The starting design is a 66-residue minibinder with two helices, set against subunit 1 of mitochondrial NAD-dependent isocitrate dehydrogenase. All structures here are predictions, and effects on binding are computed from them, not measured.

Target: MESLKRNRVGLKGILFTPISQSGHISWNVAMRQQLDIYASVVLCKSLPGFPTRHDNVDFAIIRENTEGEYSGLEHQSFPGVVESLKVSTRAKAERISRFAFDFALKNNRKKVTCVHKANIMKLGDGLFLNTFRRVAEEYKSSGLEWNDMIVDNTSMQLVAKPSQFDVMVMPNLYGAIVSNIGAALVGGPGIVPGCNVGREYALFEPGCRHVAQDLMGTNKANPAAMILSATMMLRHLGLDSIANNIATATFDVINGGKVKTADMGGSATTSEFTSAIIKNL

Starting design: DDLEMAESIRLLIRTSYNKLRAAAGPAAGSPAGRRTQRTYNALMRDMNPNVAVLEVEDRRRRRRHQ

Computed backbone of the complex, before any changes:
């Protein structure tokens, strides 16, 4: 508590959320709401030493994490009939769009793509898209390119030509789907780092939320996503040299291909993989 | 589990910092080197295996009692 408030950052693993209590706010949702953590960042990068179907995958997924499809506003009108409200606000669309452009500048990115379904949801996703475009005009002198893409096409293009994407910004549900596609494209959730950023706080954790429960306590889980998330924390704090040293060592172990956890096709324990990283510092 | 991971991350950070400080030699005492040292020291002092989860809950209880 005192450390998180003083430093405005945190590092944690993914919490398991019980599924049996439909309609209840999950632990992760409740924590993000109380700290006003509105931007989810997930980094998907392909590595030469871990071949997948595509080369040159290097994109960031920025998900609005406080409203949209996850509003919880549901109403049962009749037995067997439920109505759900997707809530979109200009203020939240503006905030996440500005975050996306600031992220792109800070990280030397070149293009920001807004993902939406405004062709059908002309008011809800139309508000999101139009707000994105208005914010993009504030950044026109920056040299950043920007475009938009319908979520259906985005899903196809991620599979067909993922190298076209750089920074992507989207509503809540679309981000959940796209981040899992991104994880699959680069080899799985074990190498996908992330963070959740708010006005005053940032929490650093693996980008994919599934806990490897069958591997829990076995010393076999891949620590790479958590370690890479910690490097994002170090850069956020201004400890760039330390972050780069650890990230490079982590990539060297993965690219070397000799020490791999089970999810990567090897037999190394969590401890053995971590020790290999330490040796490469 | 979370405790072991946090300890591993602390070790990675300390090992990296010590190597970089040694490589910097006299430059580690520069204004930039001293700022890095202060940030590193503050981070390492405050890191705890379960800090992010437990401290968030503790702050919520504290704020409600003000």
């Amino acid at each position: 508590m005192e450390s998180l408030k003083r430093n405005r950052v945190g590092l944690k693993g993914i919490l398991f959320t019980p599924i049996s209590q439909s309609g209840h706010i999950s632990w992760n949702v409740a924590m993000r709401q109380q700290l006003d953590i509105y931007a989810s960042v997930v980094l998907c990068k392909s590595l030469p030493g871990f071949p997948t179907r595509h080369d040159n995958v290097d994109f960031a997924i920025i998900r609005e994490n406080t409203e949209g499809e996850y509003s919880g506003l549901e109403h049962q009108s009749f037995p067997g009939v439920v109505e759900s409200l997707k809530v979109s606000t200009r203020a939240k669309a503006e905030r996440i769009s500005r975050f996306a452009f600031d992220f792109a500048l800070k990280n030397n990115r070149k293009k920001v793509t807004c993902v939406h379904k405004a062709n059908i949801m002309k008011l809800g996703d139309g508000l999101f898209l139009n707000t994105f475009r208005r914010v993009a005009e504030e950044y026109k002198s920056s040299g950043l390119e920007w475009n938009d893409m319908i979520v259906d096409n985005t899903s196809m293009q991620l599979v067909a030509k993922p190298s076209q994407f750089d920074v992507m910004v989207m509503p809540n549900l679309y981000g959940a789907i796209v981040s899992n596609i991104g994880a699959a494209l680069v080899g799985g959730p074990g190498i996908v780092p992330g963070c959740n950023v708010g006005r005053e706080y940032a929490l650093f954790e693996p980008g994919c939320r599934h806990v490897a429960q069958d591997l829990m306590g076995t010393n076999k889980a891949n620590p790479a996503a958590m370690i890479l998330s910690a490097t994002m924390m170090l850069r956020h704090l201004g400890l760039d040299s330390i972050a780069n040293n650890i990230a490079t060592a982590t990539f060297d172990v993965i690219n070397g291909g000799k020490v791999k956890t089970a999810d990567m096709g090897g037999s190394a324990t969590t401890s053995e993989f971590t020790s290999a990283i330490i040796k490469n510092l | 589990d979370d405790l072991e991971m946090a300890e591993s991350i602390r070790l990675l950070i300390r090992t990296s910092y010590n190597k970089l400080r040694a490589a910097a030699g006299p430059a580690a005492g520069s204004p930039a080197g001293r700022r890095t040292q202060r940030t590193y020291n503050a981070l390492m002092r405050d890191m705890n295996p379960n800090v992010a989860v437990l401290e968030v809950e503790d702050r919520r209880r504290r704020r409600r009692h003000q």

The binder's first helix lays M5, I9, L11, L12 and I13 along a hydrophobic surface that includes target M226, I227, A230, L234 and I278. Farther along, binder Y17 and L20 meet target I242, while S16 and K19 hydrogen-bond to target N245 and the backbone of target L281, respectively. On the second helix, T39 and L43 cover target L239 and L237, D46 forms a salt bridge with target R6, and E57 rests against target W27.

The first variant, D1N+R59Y, is expected to leave affinity about the same. The pose shifts and binder N1 gains a hydrogen bond to the backbone of target G217, while position 59 has no lasting contact as either residue. The starting design is kept.

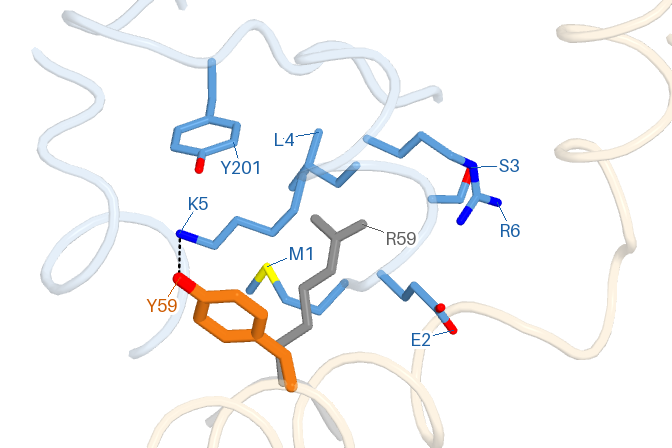
R59Y near target M1 to R6 and Y201, with the old side chain in gray, the new one in orange and target residues in blue. Only one of the repeated predictions is pictured each time, with dashes for its possible hydrogen bonds; the description keeps to bonds found in a majority of the models.

A6L+D46N+E57R is expected to enhance affinity and becomes the best design so far. The binder repositions, and position 46 gives up its salt bridge and its hydrogen bonds to target S3 and N7, only grazing target L4. Position 57 leaves target W27, and binder L6 finds no regular partner. These contacts do not explain the gain.

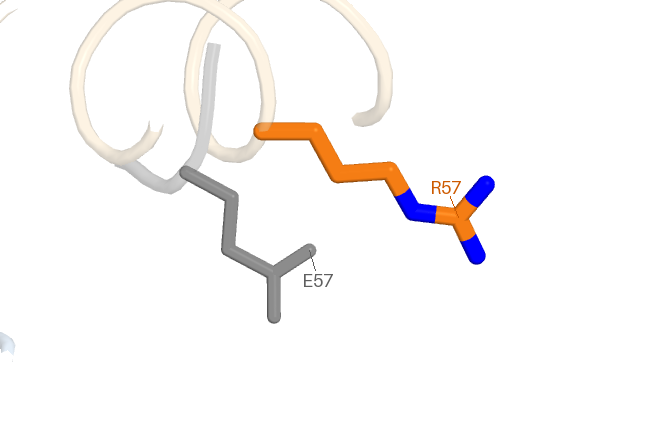
E57R, with the old binder overlaid on the new pose and no target residue near enough to draw.

With L12W+I13M+L20Q+R64V, affinity is expected to fall sharply, and no reliable placement emerges. Binder L12 had nestled among target I227, I277, I278 and L281, with I13 against target L234 and L20 against target S241 and I242. A bulky indole may crowd the first site and a polar amide may suit the last poorly, but the effects cannot be separated. The variant is discarded.

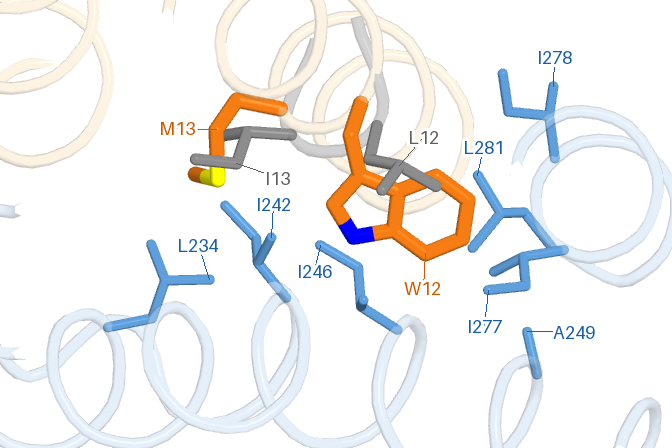
L12W+I13M overlaid on the earlier pose, among target L234, I242, I246, I277, I278 and L281.

K19E+L20A is also expected to reduce affinity greatly and is dropped. Binder E19 still touches target L281 but loses the backbone hydrogen bond, plausibly because a carboxylate cannot donate one as lysine does. Binder A20 no longer reaches target I242. As the pose moves, binder S16 trades its bond to target N245 for one to the backbone of target I242.

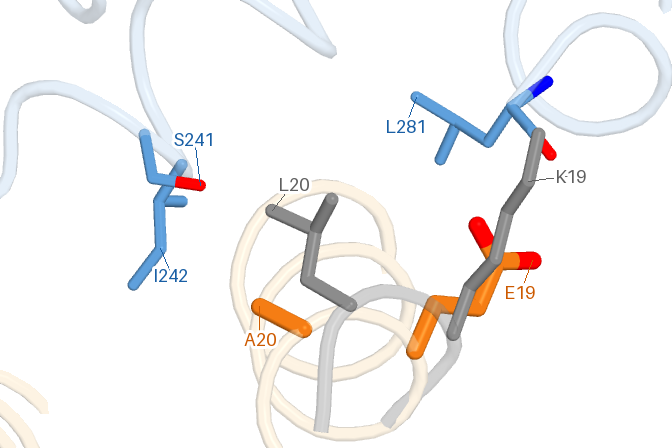
K19E+L20A beside target S241, I242 and L281.

For L12D+T15I+R45D, the expectation is a large reduction in affinity, with no dependable pose, so none of it is kept. Binder T15 had lain against target L281, and R45 only skimmed target M1. The likeliest cause is the aspartate at position 12, since burying a charge among hydrophobic side chains is costly.

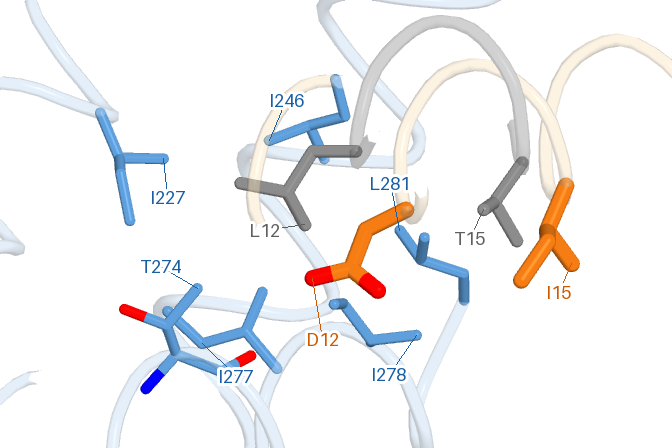
L12D+T15I overlaid on the earlier pose, near target I227, I246, T274, I277, I278 and L281.

P49A+V51I is expected to enhance affinity, and both changes are carried forward. Neither position held a contact before, and afterward binder A49 only brushes target I19. Replacing proline restores a backbone hydrogen-bond donor, so a more regular second helix may underlie the shifted pose and the gain, though that is an inference.

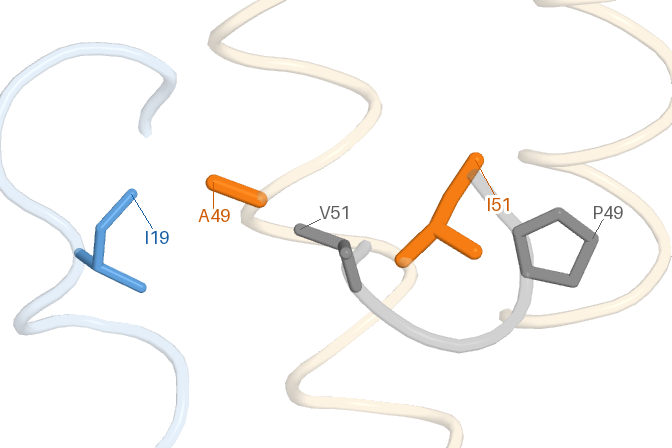
P49A+V51I near target I19, with the old binder overlaid on the new pose.

Next, L6A+S8A+N18H+N46E is expected to enhance affinity, making it the best design so far. Binder A6 and A8 settle against target I14 and T274, where their predecessors made only glancing contact. Alanine favors helices and may let this face sit closer. Position 46 moves from target F16 to target L4, and H18 stays off the interface.

Nearby, binder D2, E4 and M5 pick up target G13, T270 and I14, respectively. Binder L12 loses target I278 and K19 loses its hydrogen bond, so that bond appears dispensable. No single change can be credited.

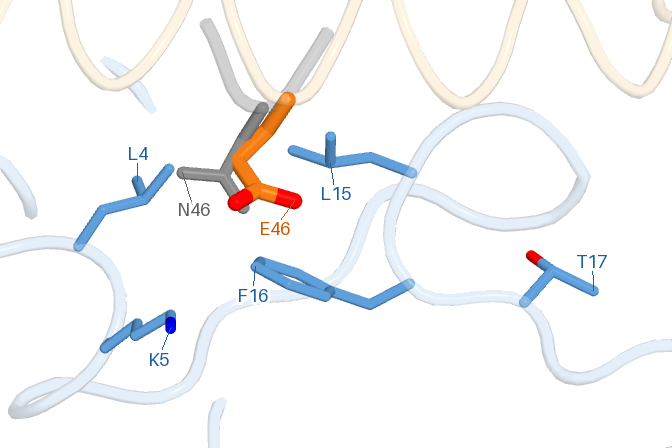
N46E beside target L4, K5, L15, F16 and T17.

A6L+L11E+L12Q+L54V is expected to reduce affinity severely, and the binder can no longer be placed with confidence. Binder L11 had covered target I278, while L12 sat among target I227, I246, T274 and I277. Making both polar probably removes the hydrophobic center of the interface. Leucine was tolerated at position 6 earlier, and L54 was peripheral. The changes are rejected.

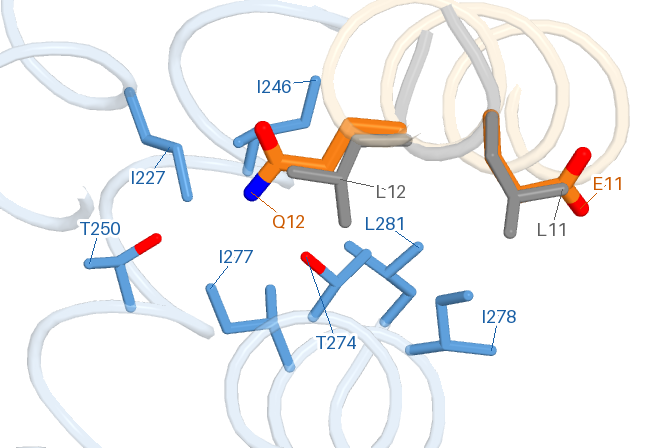
L12Q+L11E overlaid on the earlier pose, near target I227, I246, T274, I277 and I278.

Affinity is expected to drop with M5R+L12I+Y17H+L20M, which is set aside. Binder M5 had spanned target I14, P223, M226, I227 and T270, whereas arginine retains only I14, suggesting that a charged tip suits this largely nonpolar patch poorly. Binder I12 stays in its pocket, exchanging target I277 for I278, and H17 and M20 both keep target I242. Binder I9 slips off target A230.

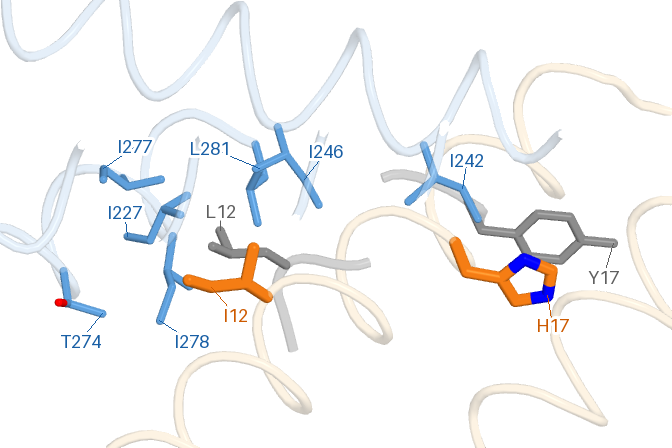
L12I+Y17H with target I227, I242, I246, T274, I277, I278 and L281.

I13A+K19A+R57Y is expected to reduce affinity substantially and is not adopted. Binder A13 falls short of target L234, and A19 loses target L281. Position 57 makes only faint contact either way, moving from target S20, G23 and H24 to P18. The lost coverage from the shortened side chains is the more plausible cause.

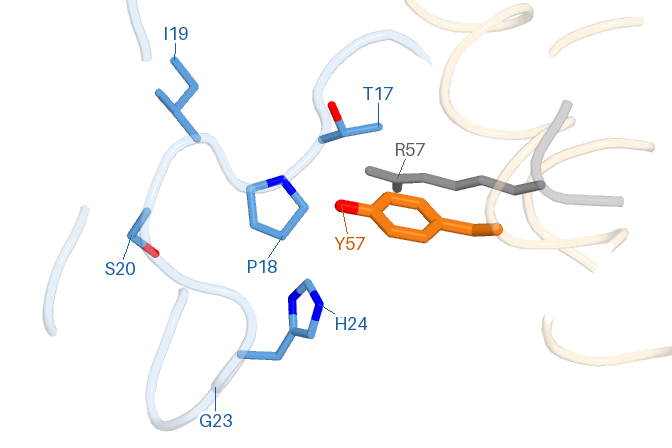
R57Y near target T17 to S20, G23 and H24.

A8L+L20V+R38I+E46M is expected to reduce affinity, so the best design so far stands. Binder L8 still meets target T274, but the shorter V20 loses target I242, touching S241 and N245. Position 46 switches from target L4 to L15, and position 38 remains unengaged. Binder M5 also parts from target I14, perhaps because the larger residue at position 8 nudges the helix.

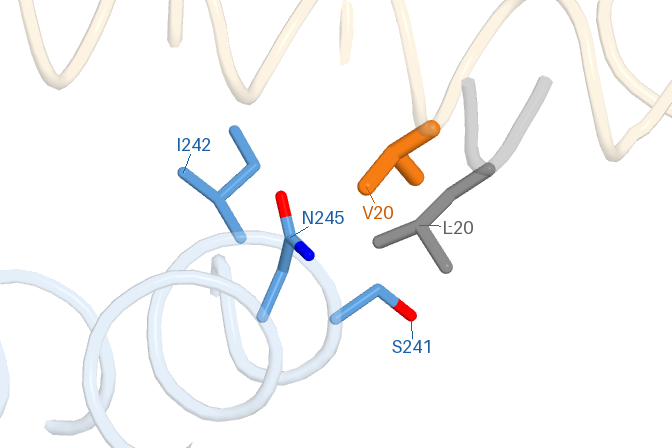
L20V beside target S241, I242 and N245.

Lower affinity is likewise expected from L11Y+T39L+N50W, which is not retained. Binder Y11 keeps target I278, L39 adds target G238 to L239, and position 50 moves from target L15 to F16. However, the pose shifts, and binder D2, E4 and M5 lose target G13, T270 and I14. The added bulk may cost more at the start of the first helix than it gains locally.

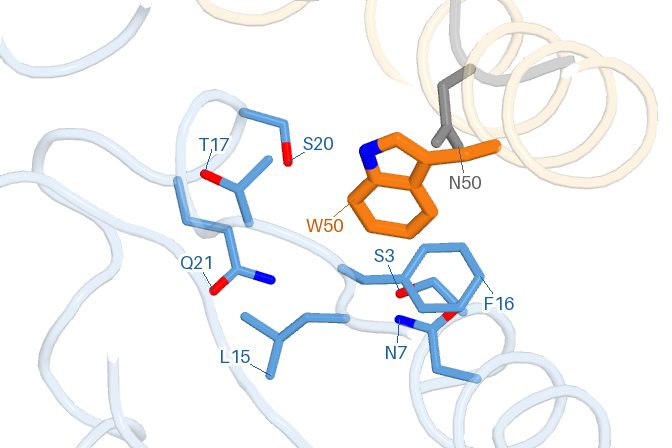
N50W near target S3, N7, L15, F16, T17, S20 and Q21.

L20I+L43I+E46Q is expected to reduce affinity and is left behind. Binder I20 keeps target S241 and I242, and I43 keeps target L237. Binder Q46 leaves target L4 for L15 and hydrogen-bonds to target S3 and N7, while E4 and K19 regain their original hydrogen bonds. The contacts offer no clear reason for the loss, though isoleucine's branching near the backbone suits helices less well than leucine's shape does.

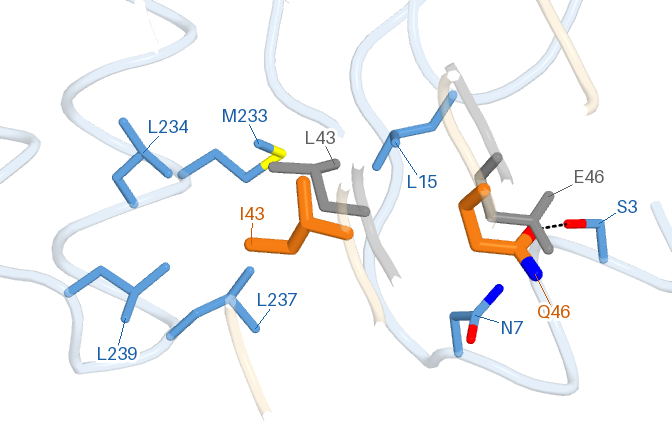
L43I+E46Q among target S3, N7, L15, M233, L234, L237 and L239.

With A6M+L12Y+M47I+L54S, a large reduction in affinity is expected, and the variant is declined. Binder Y12 spreads across the pocket to target I278 and L281 and hydrogen-bonds to the backbone of target T274. Yet binder A8 loses T274, and D2 and E4 lose target G13 and T270, as though the ring props up the helix. Binder M6 keeps target I14, while positions 47 and 54 lose only marginal contacts.

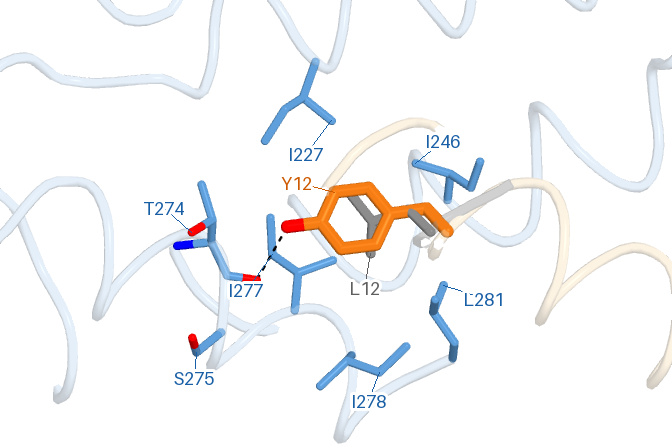
L12Y among target I227, I246, T274, S275, I277, I278 and L281.

The best design overall carries S8A+N18H+D46E+P49A+V51I+E57R relative to the start, with position 6 back at alanine. Its interface is confidently modelled, and it is expected to enhance affinity greatly over the starting design.

Final design: DDLEMAEAIRLLIRTSYHKLRAAAGPAAGSPAGRRTQRTYNALMREMNANIAVLEVRDRRRRRRHQ

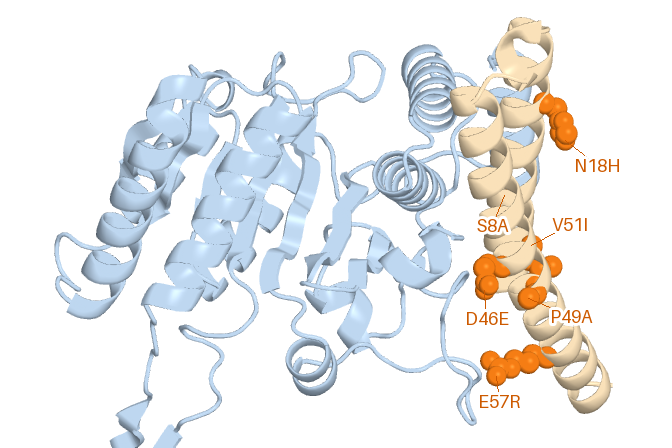
The final complex, with the target in pale blue, the binder in pale orange and side chains that differ from the start as orange spheres.

For this target, the predictions favor a closely seated first helix with medium-sized hydrophobic side chains. Binder L12 belongs among target I227, I246, T274 and I277, flanked by M5 on the patch around target M226, I9 at target A230, L11 at target I278 and I13 at target L234. Binder L20 covers target I242, K19 reaches target L281, and S16 supplies a hydrogen bond to target N245. Every variant replacing L12 or L20 fares worse, though always alongside other changes.

The favored design also has small alanines at positions 6 and 8. Its second helix has no proline at position 49, and places T39, L43 and E46 against target L239, L237 and L4. The predictions argue against polar, charged or aromatic residues at position 12, charges at 5 or 11, and shortening 13, 19 or 20. Extra hydrogen bonds alone are no sign of better predicted affinity, since several variants gain them and still fall behind.